User: The target is the histidine utilization repressor, a GntR family transcriptional regulator from Acetobacteraceae: MTPPQPRYAAVKDHVRRRILSGEWPPDTKIPSENALGPELGVSRITVNRAFAELAQEGLLRKVQGVGTFVARARPRFGLMTIQDIAEEITARGMAWSCRVLRLGVTPAPAEAAAALVMAPGAPVPHSAILHLGDGAPIQREERWLRPGYAPGYLERDYRAETTFAHLVRAGNATAMEQSITAILPDAALARLLAVARDQPCLVIQRTTFTDGQAMTFSRLVQPANRFEIAGRATL

The starting design is an 84-residue minibinder: GSTVEMERDKDRGTITVTARERGPDGKEREVRFRVDLRGLQPAAAPALRAAVMRELRRQFPNRDLRELERRLEEAFDEFIDERF

Modelled complex:
Amino acid sequence: MTPPQPRYAAVKDHVRRRILSGEWPPDTKIPSENALGPELGVSRITVNRAFAELAQEGLLRKVQGVGTFVARARPRFGLMTIQDIAEEITARGMAWSCRVLRLGVTPAPAEAAAALVMAPGAPVPHSAILHLGDGAPIQREERWLRPGYAPGYLERDYRAETTFAHLVRAGNATAMEQSITAILPDAALARLLAVARDQPCLVIQRTTFTDGQAMTFSRLVQPANRFEIAGRATL
Amino acid sequence: GSTVEMERDKDRGTITVTARERGPDGKEREVRFRVDLRGLQPAAAPALRAAVMRELRRQFPNRDLRELERRLEEAFDEFIDERF
Repeated sequence: MTPPQPRYAAVKDHVRRRILSGEWPPDTKIPSENALGPELGVSRITVNRAFAELAQEGLLRKVQGVGTFVARARPRFGLMTIQDIAEEITARGMAWSCRVLRLGVTPAPAEAAAALVMAPGAPVPHSAILHLGDGAPIQREERWLRPGYAPGYLERDYRAETTFAHLVRAGNATAMEQSITAILPDAALARLLAVARDQPCLVIQRTTFTDGQAMTFSRLVQPANRFEIAGRATL
Repeated sequence: GSTVEMERDKDRGTITVTARERGPDGKEREVRFRVDLRGLQPAAAPALRAAVMRELRRQFPNRDLRELERRLEEAFDEFIDERF
């Protein structure tokens, strides 16, 4: 049997439930202490304490002289989120499409094997995809997966949906690590991305984890000028 | 709140940007973002720096990143000067 709850704690639970249910989405201005007190049958002082404690807990954000707001939801992996390239292309006003360059089991190259903590050359699911915006190359994507992760990965039509969409649906990543560098492309990469040999390309390497175990390794290569100016260059 | 800090590893040729946030549950989460400078040619460095800053501004749209940007530029310049 639990002890009786203090009235300010009941107010906190009420507010928390409305936030967590989505009734009050992030950045919503919630009712003032003066309005909520009568609604809940409690004093303004009781509501004030509840609000102060929820703000200290990071669920509310008080703006002096303006009001109290729902704090923004956190990104899925803290501050560095994984985003779907098709959605980024579409958000910039371009039509997404892709070319599936490879999809099957291949020997893991040294860097993928190291990232997955597997023997070099171990057979793993592999995809290679060229993402396009309004028909122009935006990014070459390669992914290598620990066998058994994200069931159905090799059987999806990635011209209909992205590999990212499948990984969200069939995977269960809990953490990720990412690195970035820049290269000048070799002849094959320059032809694939339709850029000059002296146009820098960004290389993003990403490893995702489930409960501390490495599950995917991705190498994303994109022209540095095209993605940043994709809307300008393709319009 | 939150913090964003930068740590240089000269032996590995990397710069690690670490972001820490305290969630509504009071727990702190940490995300690390590595910038790999090994093999970076001077001609590609401006594009890399711009991409790093663009990603940081996307992730932290309401933070003042001017000091971090200065430190990153100094680290890039210092790394290039030491190699070339």

How does it sit on the target?

Reply: Structures and binding effects here are all computed, not measured. The binder's third strand pairs with a target strand, Arg34 and Asp36 making backbone hydrogen bonds along target Gln178, Ile180 and Thr181. Binder Phe33 rests against target Met80, Gln178 and Ile180, while the first helix covers target Ile180, Ala182, Pro200 and Leu202. Binder Arg32 and Arg54 form salt bridges with target Glu177 and Glu228, respectively.

User: Does Glu21→Asp + Phe33→Ile + Leu40→Pro + Leu48→Val give better affinity than the starting design has?

Reply: No, predicted affinity is far poorer, and no reliable pose emerges. Binder Phe33 and Leu48 both lie against target Ile180, so shrinking them may hollow out the interface. Proline could also distort the loop touching target Ala182. The start remains the current lead.

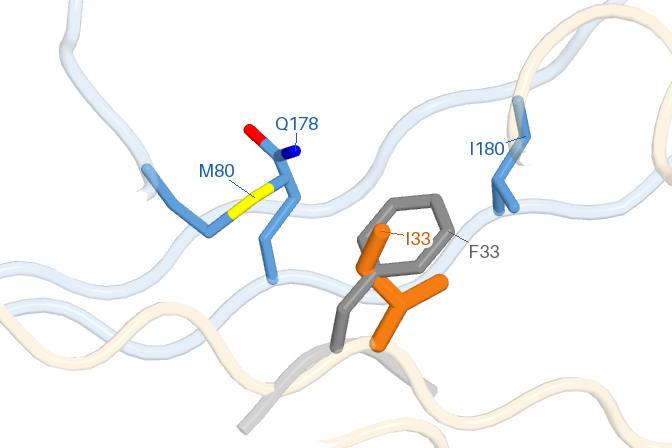
Phe33→Ile laid onto the earlier pose, with the old side chain gray, the new one orange, and target Met80, Gln178 and Ile180 blue. These views use one predicted model apiece and draw its polar contacts as dashes; the text goes by what most predictions agree on, which may be fewer bonds.

User: Up, down or flat: how does Ala44→Leu + Arg58→Gln affect binding?

Reply: Flat, as modelled. Leucine keeps alanine's contacts with target Ala182 and Pro200 and adds Ile183 and Leu184, while glutamine drops a faint contact with target Glu88. The pose shifts and binder Val31 leaves target Gly78, perhaps offsetting the gain. Neither edit is kept.

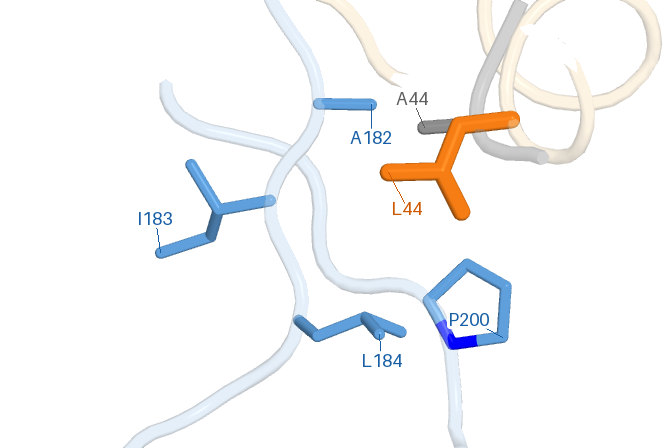
Ala44→Leu beside target Ala182, Ile183, Leu184 and Pro200.

User: With Arg29→Glu + Asp36→Tyr + Gln41→Tyr + Glu55→Tyr, does the binder become less sticky?

Reply: Yes, far less sticky in the prediction, with no dependable placement. The tyrosines replace residues meeting the target's strand, Leu184 and Met80. Their rings may crowd the interface, though no single edit can be blamed.

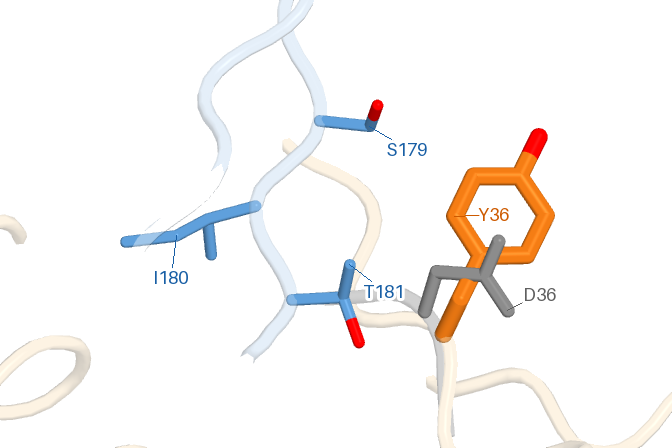
Asp36→Tyr with target Ser179, Ile180 and Thr181.

User: Would Asp11→Ala + Ala44→Leu disrupt binding?

Reply: No, predicted binding looks undisturbed. Binder position 11 has no lasting target contact either way, and Leu44 again extends to target Ile183 and Leu184 as the pose shifts. That extra nonpolar contact seems to buy little, and the current lead stands.

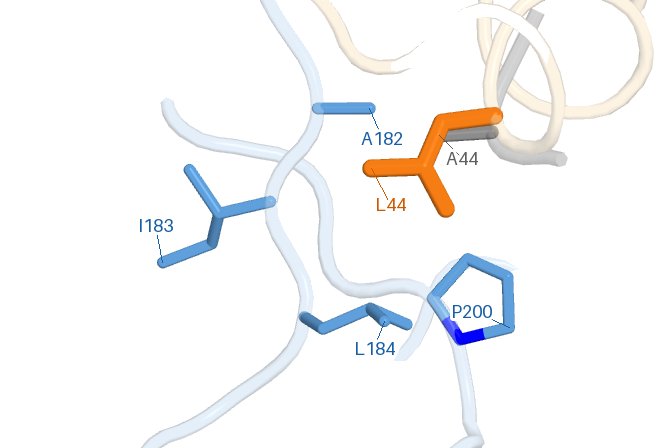
Ala44→Leu against target Ala182, Ile183, Leu184 and Pro200.

User: Does Glu21→Asp + Ala43→Leu + Gln59→Met + Phe60→Tyr improve on the current lead's affinity?

Reply: No, computed affinity is poorer. Binder Leu43 gains target Leu184 and Asp198, but positions 59 and 60 both leave target Leu79: methionine moves to target Met80, and tyrosine finds no stable partner. Rearranged packing around this greasy loop may explain the decline.

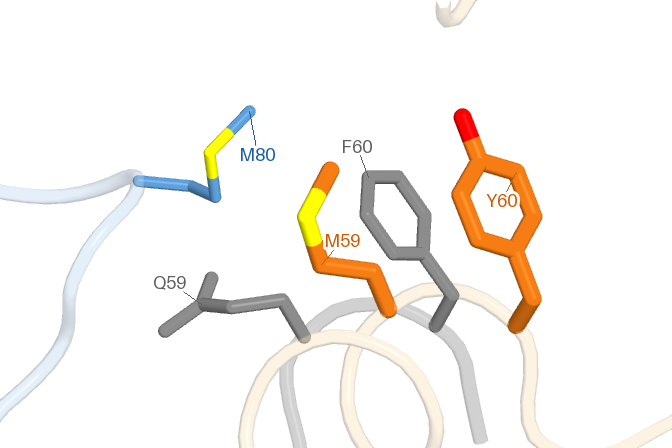
Gln59→Met + Phe60→Tyr near target Met80, with the old binder laid onto the new pose.

User: Is binding up, down or flat with Glu21→Ala + Ala47→Phe + Ala51→His + Arg54→Ala?

Reply: Sharply down, by prediction. Binder position 47 trades target Pro200 for Ala224, His51 reaches beyond target Leu202 to Ile180 and Phe227, and Ala54 loses the salt bridge to target Glu228. Despite the new contacts, bulky rings in place of alanines may push the helix out of its seat.

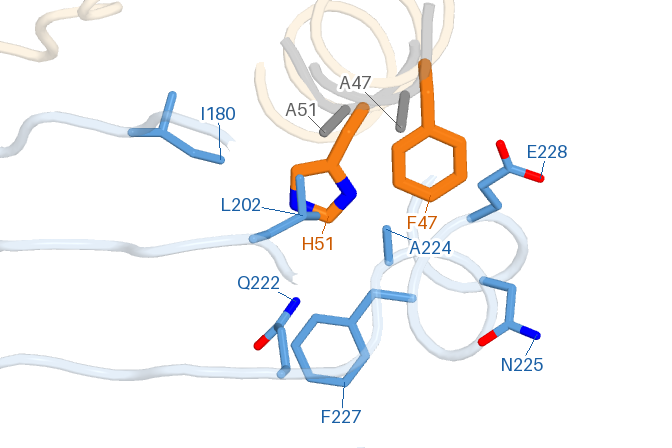
Ala51→His + Ala47→Phe among target Ile180, Leu202, Ala224 and Phe227.

User: Does Ala19→His + Arg29→Thr + Glu55→Gln + Gln59→Leu make the binder less sticky?

Reply: No, it is modelled as about equally sticky. Binder His19 only grazes target Leu79, and Gln55 leaves target Met80, but Leu59 moves from target Leu79 onto Met80, possibly compensating. These edits are not carried forward.

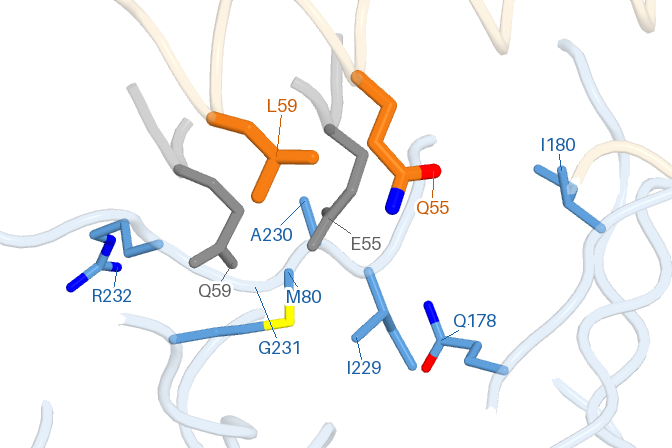
Gln59→Leu + Glu55→Gln with target Met80, Gln178, Ile229 and Gly231.

User: Would Arg32→Tyr + Val35→Trp disrupt binding?

Reply: Yes, predicted binding is badly disrupted, leaving no trustworthy pose. Tyrosine cannot reproduce the salt bridge to target Glu177, and tryptophan may be too large for valine's place against target Ile180, where the strands must lie close.

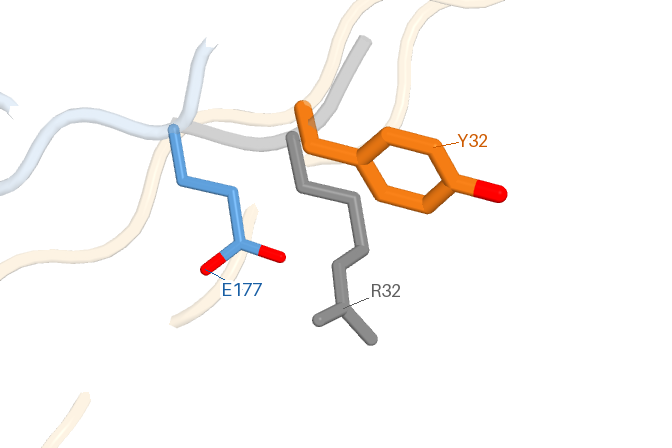
Arg32→Tyr laid onto the earlier pose beside target Glu177.

User: Does Arg34→Gln + Ala47→Val + Phe60→Val + Arg66→Val give better affinity than the current lead?

Reply: Yes, far better predicted affinity, and this variant becomes the current lead. Binder Gln34 preserves the backbone bonds to target Gln178 and Ile180. Binder Val47 keeps target Pro200 and adds Gln56 and Ala224, and in the shifted pose binder Pro46 and Ala50 meet target Glu53 and Glu57. Binder Val60 gives up target Leu79, Val66 stays off the interface, and Arg32 loses its salt bridge. A modest enlargement at 47 plausibly seats the helix better, but the edits are not tested separately.

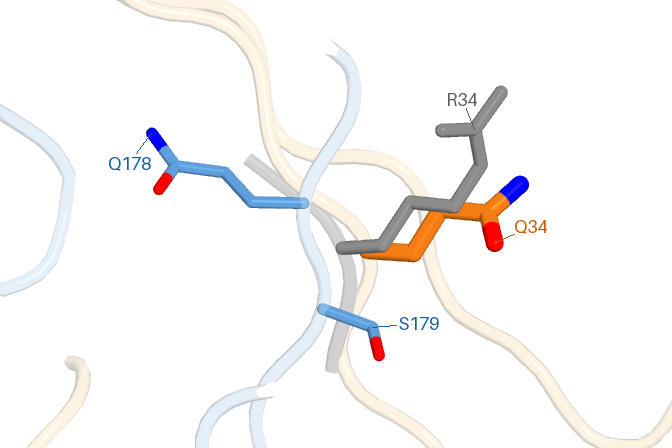
Arg34→Gln by target Gln178 and Ser179, with the old binder laid onto the new pose.

User: Up, down or flat for Arg32→Asn + Phe33→Thr + Ala44→Tyr + Leu48→Trp?

Reply: Far down, as computed, with no convincing pose. Threonine removes the ring lying against target Met80 and Ile180, while tyrosine and tryptophan may overfill the space around target Thr181, Ala182 and Pro200.

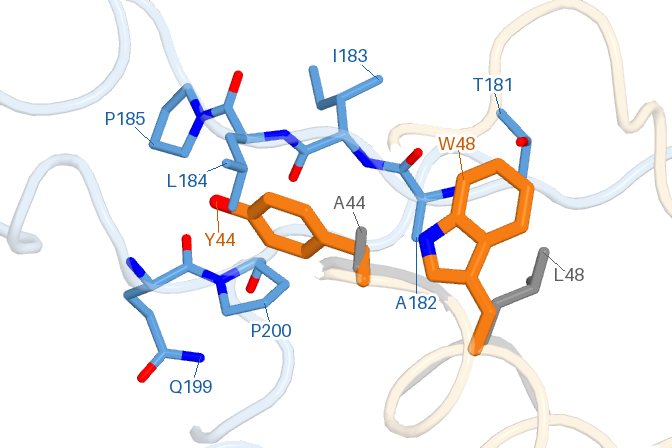
Leu48→Trp + Ala44→Tyr laid onto the earlier pose near target Thr181, Ala182 and Pro200.

User: Is the binder less sticky with Gln34→Arg + Val52→Ala + Glu55→Gln + Arg58→Gln?

Reply: Yes, it is predicted to be less sticky. Strand pairing at binder position 34 survives, and 52 still just brushes target Ile180. However, Gln55 loses glutamate's hydrogen bond to the target Leu79 backbone, and Gln58 leaves target Gly78 and Ala230. Binder Phe33 also slips off target Met80 and Ile180, suggesting that this whole end loosens.

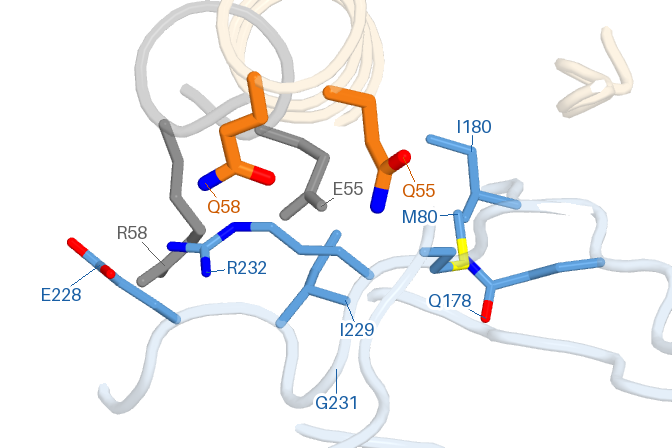
Glu55→Gln + Arg58→Gln with target Met80, Gln178, Ile229 and Arg232.

User: Would Val52→Met + Glu55→Lys disrupt binding?

Reply: Yes, severely in the model. Binder Lys55 abandons target Gly78, Leu79 and Met80 and only skims Gln178 and Ile204, while binder Met52 makes no lasting contact. Glutamate can accept a hydrogen bond from a backbone amide and lysine's side chain cannot, which may account for part of the loss.

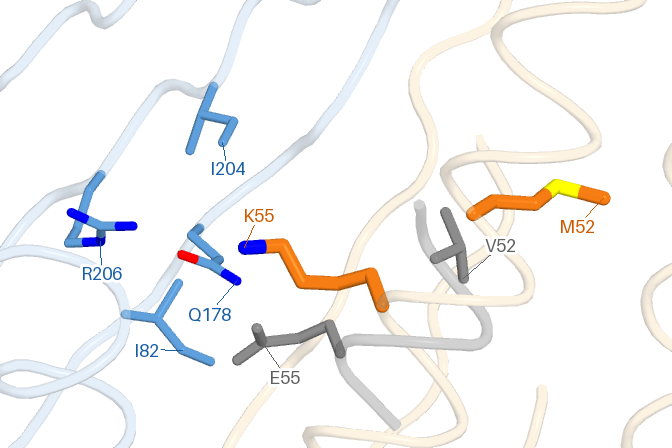
Glu55→Lys + Val52→Met near target Gln178 and Ile204, with the old binder laid onto the new pose.

User: Does Arg54→Met + Gln59→Leu give better affinity than the current lead?

Reply: Yes, predicted affinity is better, and both edits join the current lead. Binder Met54 surrenders the salt bridge to target Glu228 and a hydrogen bond to Ile229, merely brushing target Arg76. Position 59 grazes target Thr81 before and after. Those contacts do not explain the gain, though binder Arg57 no longer sits near target Arg16, which may ease repulsion.

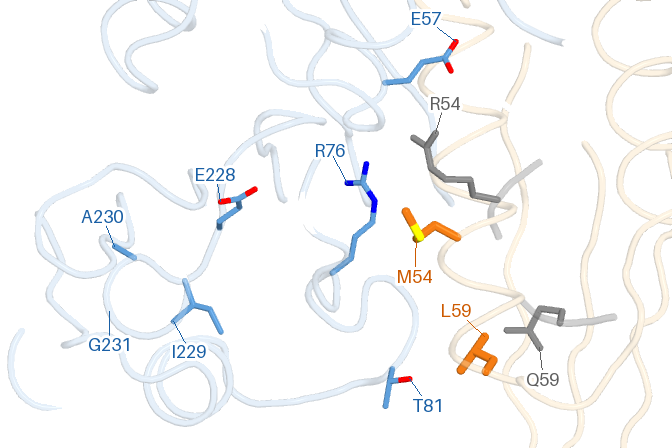
Arg54→Met + Gln59→Leu with target Arg76, Thr81, Glu228 and Ile229.

User: Does Glu5→Thr + Pro61→Gly send binding up or down, or leave it flat?

Reply: Down, in the prediction. Neither position holds a target contact before or after, so the interface offers no clear reason. Glycine in place of proline might make the binder's loop floppier.

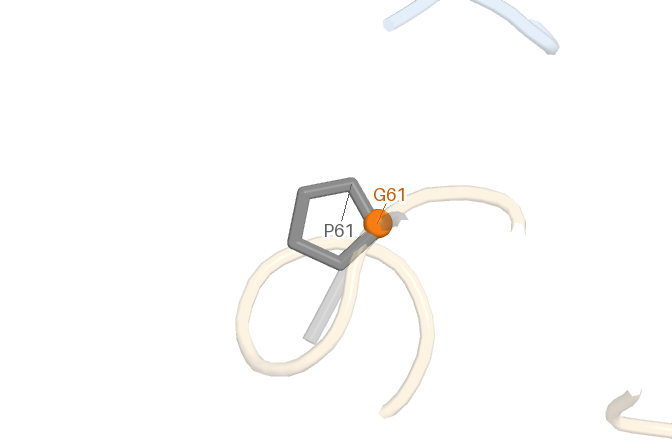
Pro61→Gly with the old binder laid onto the new pose and no target residue close enough to draw.

User: With Arg32→Lys + Asp36→Asn + Ala51→Gly + Val52→Leu, does the binder become less sticky?

Reply: Yes, far less sticky as modelled. Binder Asn36 adds a hydrogen bond to target Gln205 and Leu52 reaches target Ile229, but Gly51 loses target Leu202. In the shifted pose, binder Phe33 leaves target Met80 and Ile180, and Gln34 unpairs from target Gln178. The new contacts seem poor substitutes, and glycine may also weaken the helix.

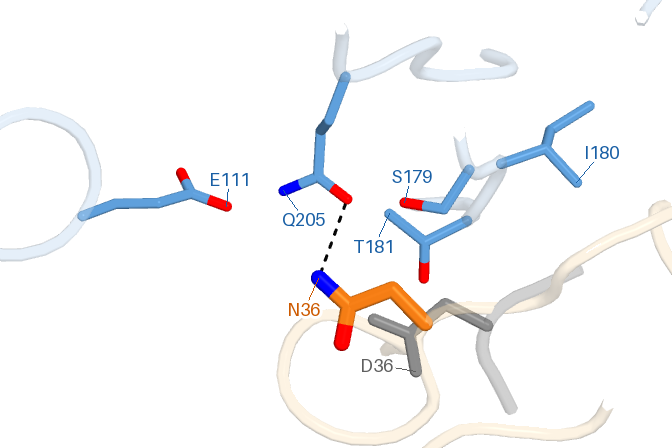
Asp36→Asn beside target Ile180, Thr181 and Gln205.

User: Would Arg29→Asn + Gln41→Trp + Met54→Tyr + Glu55→Trp disrupt binding?

Reply: Yes, computed binding is heavily disrupted, and the binder sits differently. Its Trp41 spreads from target Leu184 to Ala182, Ile183 and Pro200, and its Tyr54 hydrogen-bonds to target Arg92. Binder Trp55 lands on target Ile180 and Ile204, forfeiting glutamate's bonds to the target Leu79 and Met80 backbone, a likely anchor.

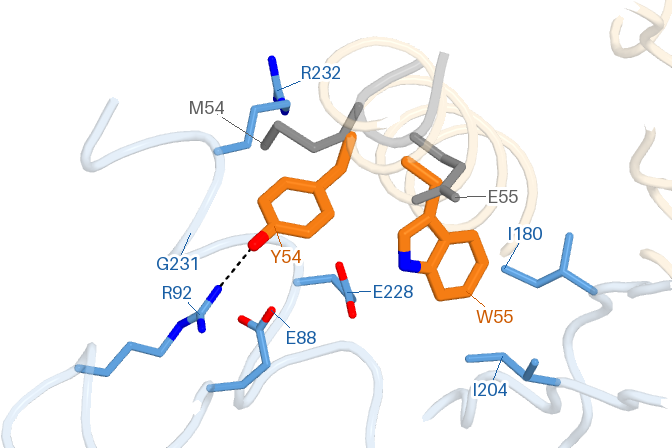
Glu55→Trp + Met54→Tyr near target Arg92, Ile180 and Ile204, with the old binder laid onto the new pose.

User: Does Phe33→Lys + Val52→Thr + Met54→Leu + Leu59→Tyr improve affinity?

Reply: No, expected affinity is far poorer, with no reliable pose. Binder positions 52, 54 and 59 touch the target only lightly in the current lead, so suspicion falls on Lys33, which puts a charge where a ring meets nonpolar target Met80 and Ile180. This variant does not isolate it.

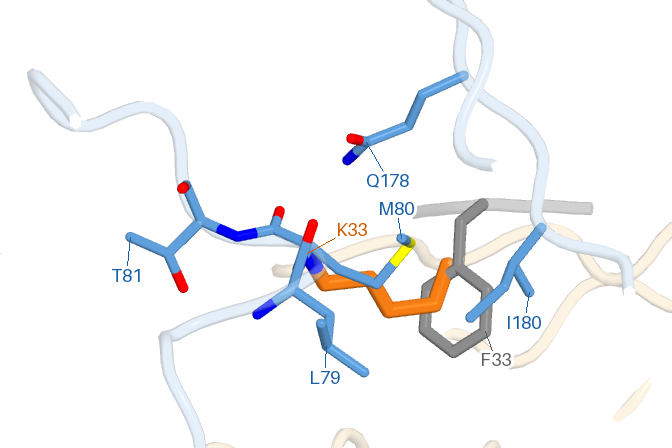
Phe33→Lys laid onto the earlier pose among target Met80, Gln178 and Ile180.

User: Up, down or flat with Pro46→Lys + Leu48→Met?

Reply: Steeply down by prediction, and the placement is uncertain. Binder Pro46 lies lightly against target Lys12, Glu53 and Glu57 and may help shape the start of its helix. Flexible methionine may also fit target Ile180, Thr181 and Ala182 less well than branched leucine. Either edit could be responsible.

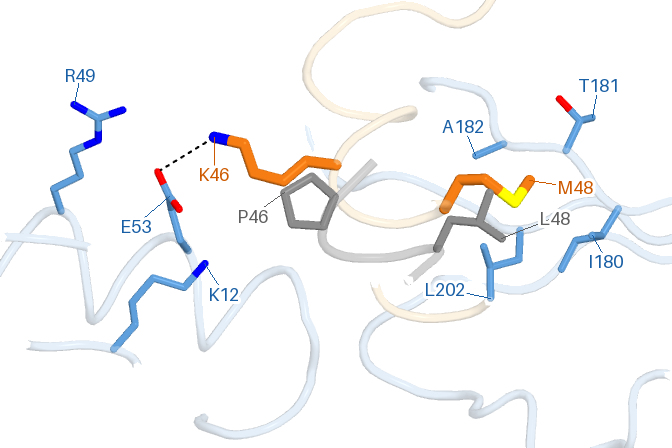
Leu48→Met + Pro46→Lys with target Lys12, Glu53, Ile180, Thr181 and Ala182.

User: Which design comes out best overall?

Reply: The one carrying Arg34→Gln + Ala47→Val + Arg54→Met + Gln59→Leu + Phe60→Val + Arg66→Val, with a confidently modelled interface and far better predicted binding than the start: GSTVEMERDKDRGTITVTARERGPDGKEREVRFQVDLRGLQPAAAPVLRAAVMMELRRLVPNRDLVELERRLEEAFDEFIDERF

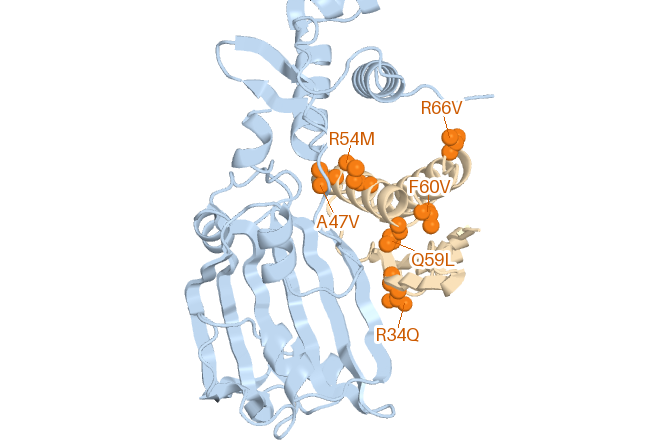
The whole final complex, with the target pale blue, the binder pale orange and side chains that differ from the start as orange spheres.

User: What does this target want from a binder?

Reply: The predictions favor backbone pairing from binder positions 34 and 36 to the target strand from Gln178 to Thr181, flanked by closely fitted nonpolar side chains. That means a ring at 33 against target Met80 and Ile180, leucines at 40 and 48 by target Ala182, valine at 47 between target Gln56 and Pro200, and alanine at 51 on target Leu202. Position 44 accepts alanine or leucine in the starting design.

In the final pose, they also favor glutamate at 55, bonding to the backbone of target Leu79 and Met80, although a variant with glutamine there is tolerated before that bonding appears. The salt bridges to target Glu177 and Glu228 look dispensable.

Because the edits come in groups, the cautions are inferences: avoid replacing binder Phe33 or Leu48, crowding the strand and helix face with large aromatics, or trading backbone hydrogen bonds for extra side-chain contact.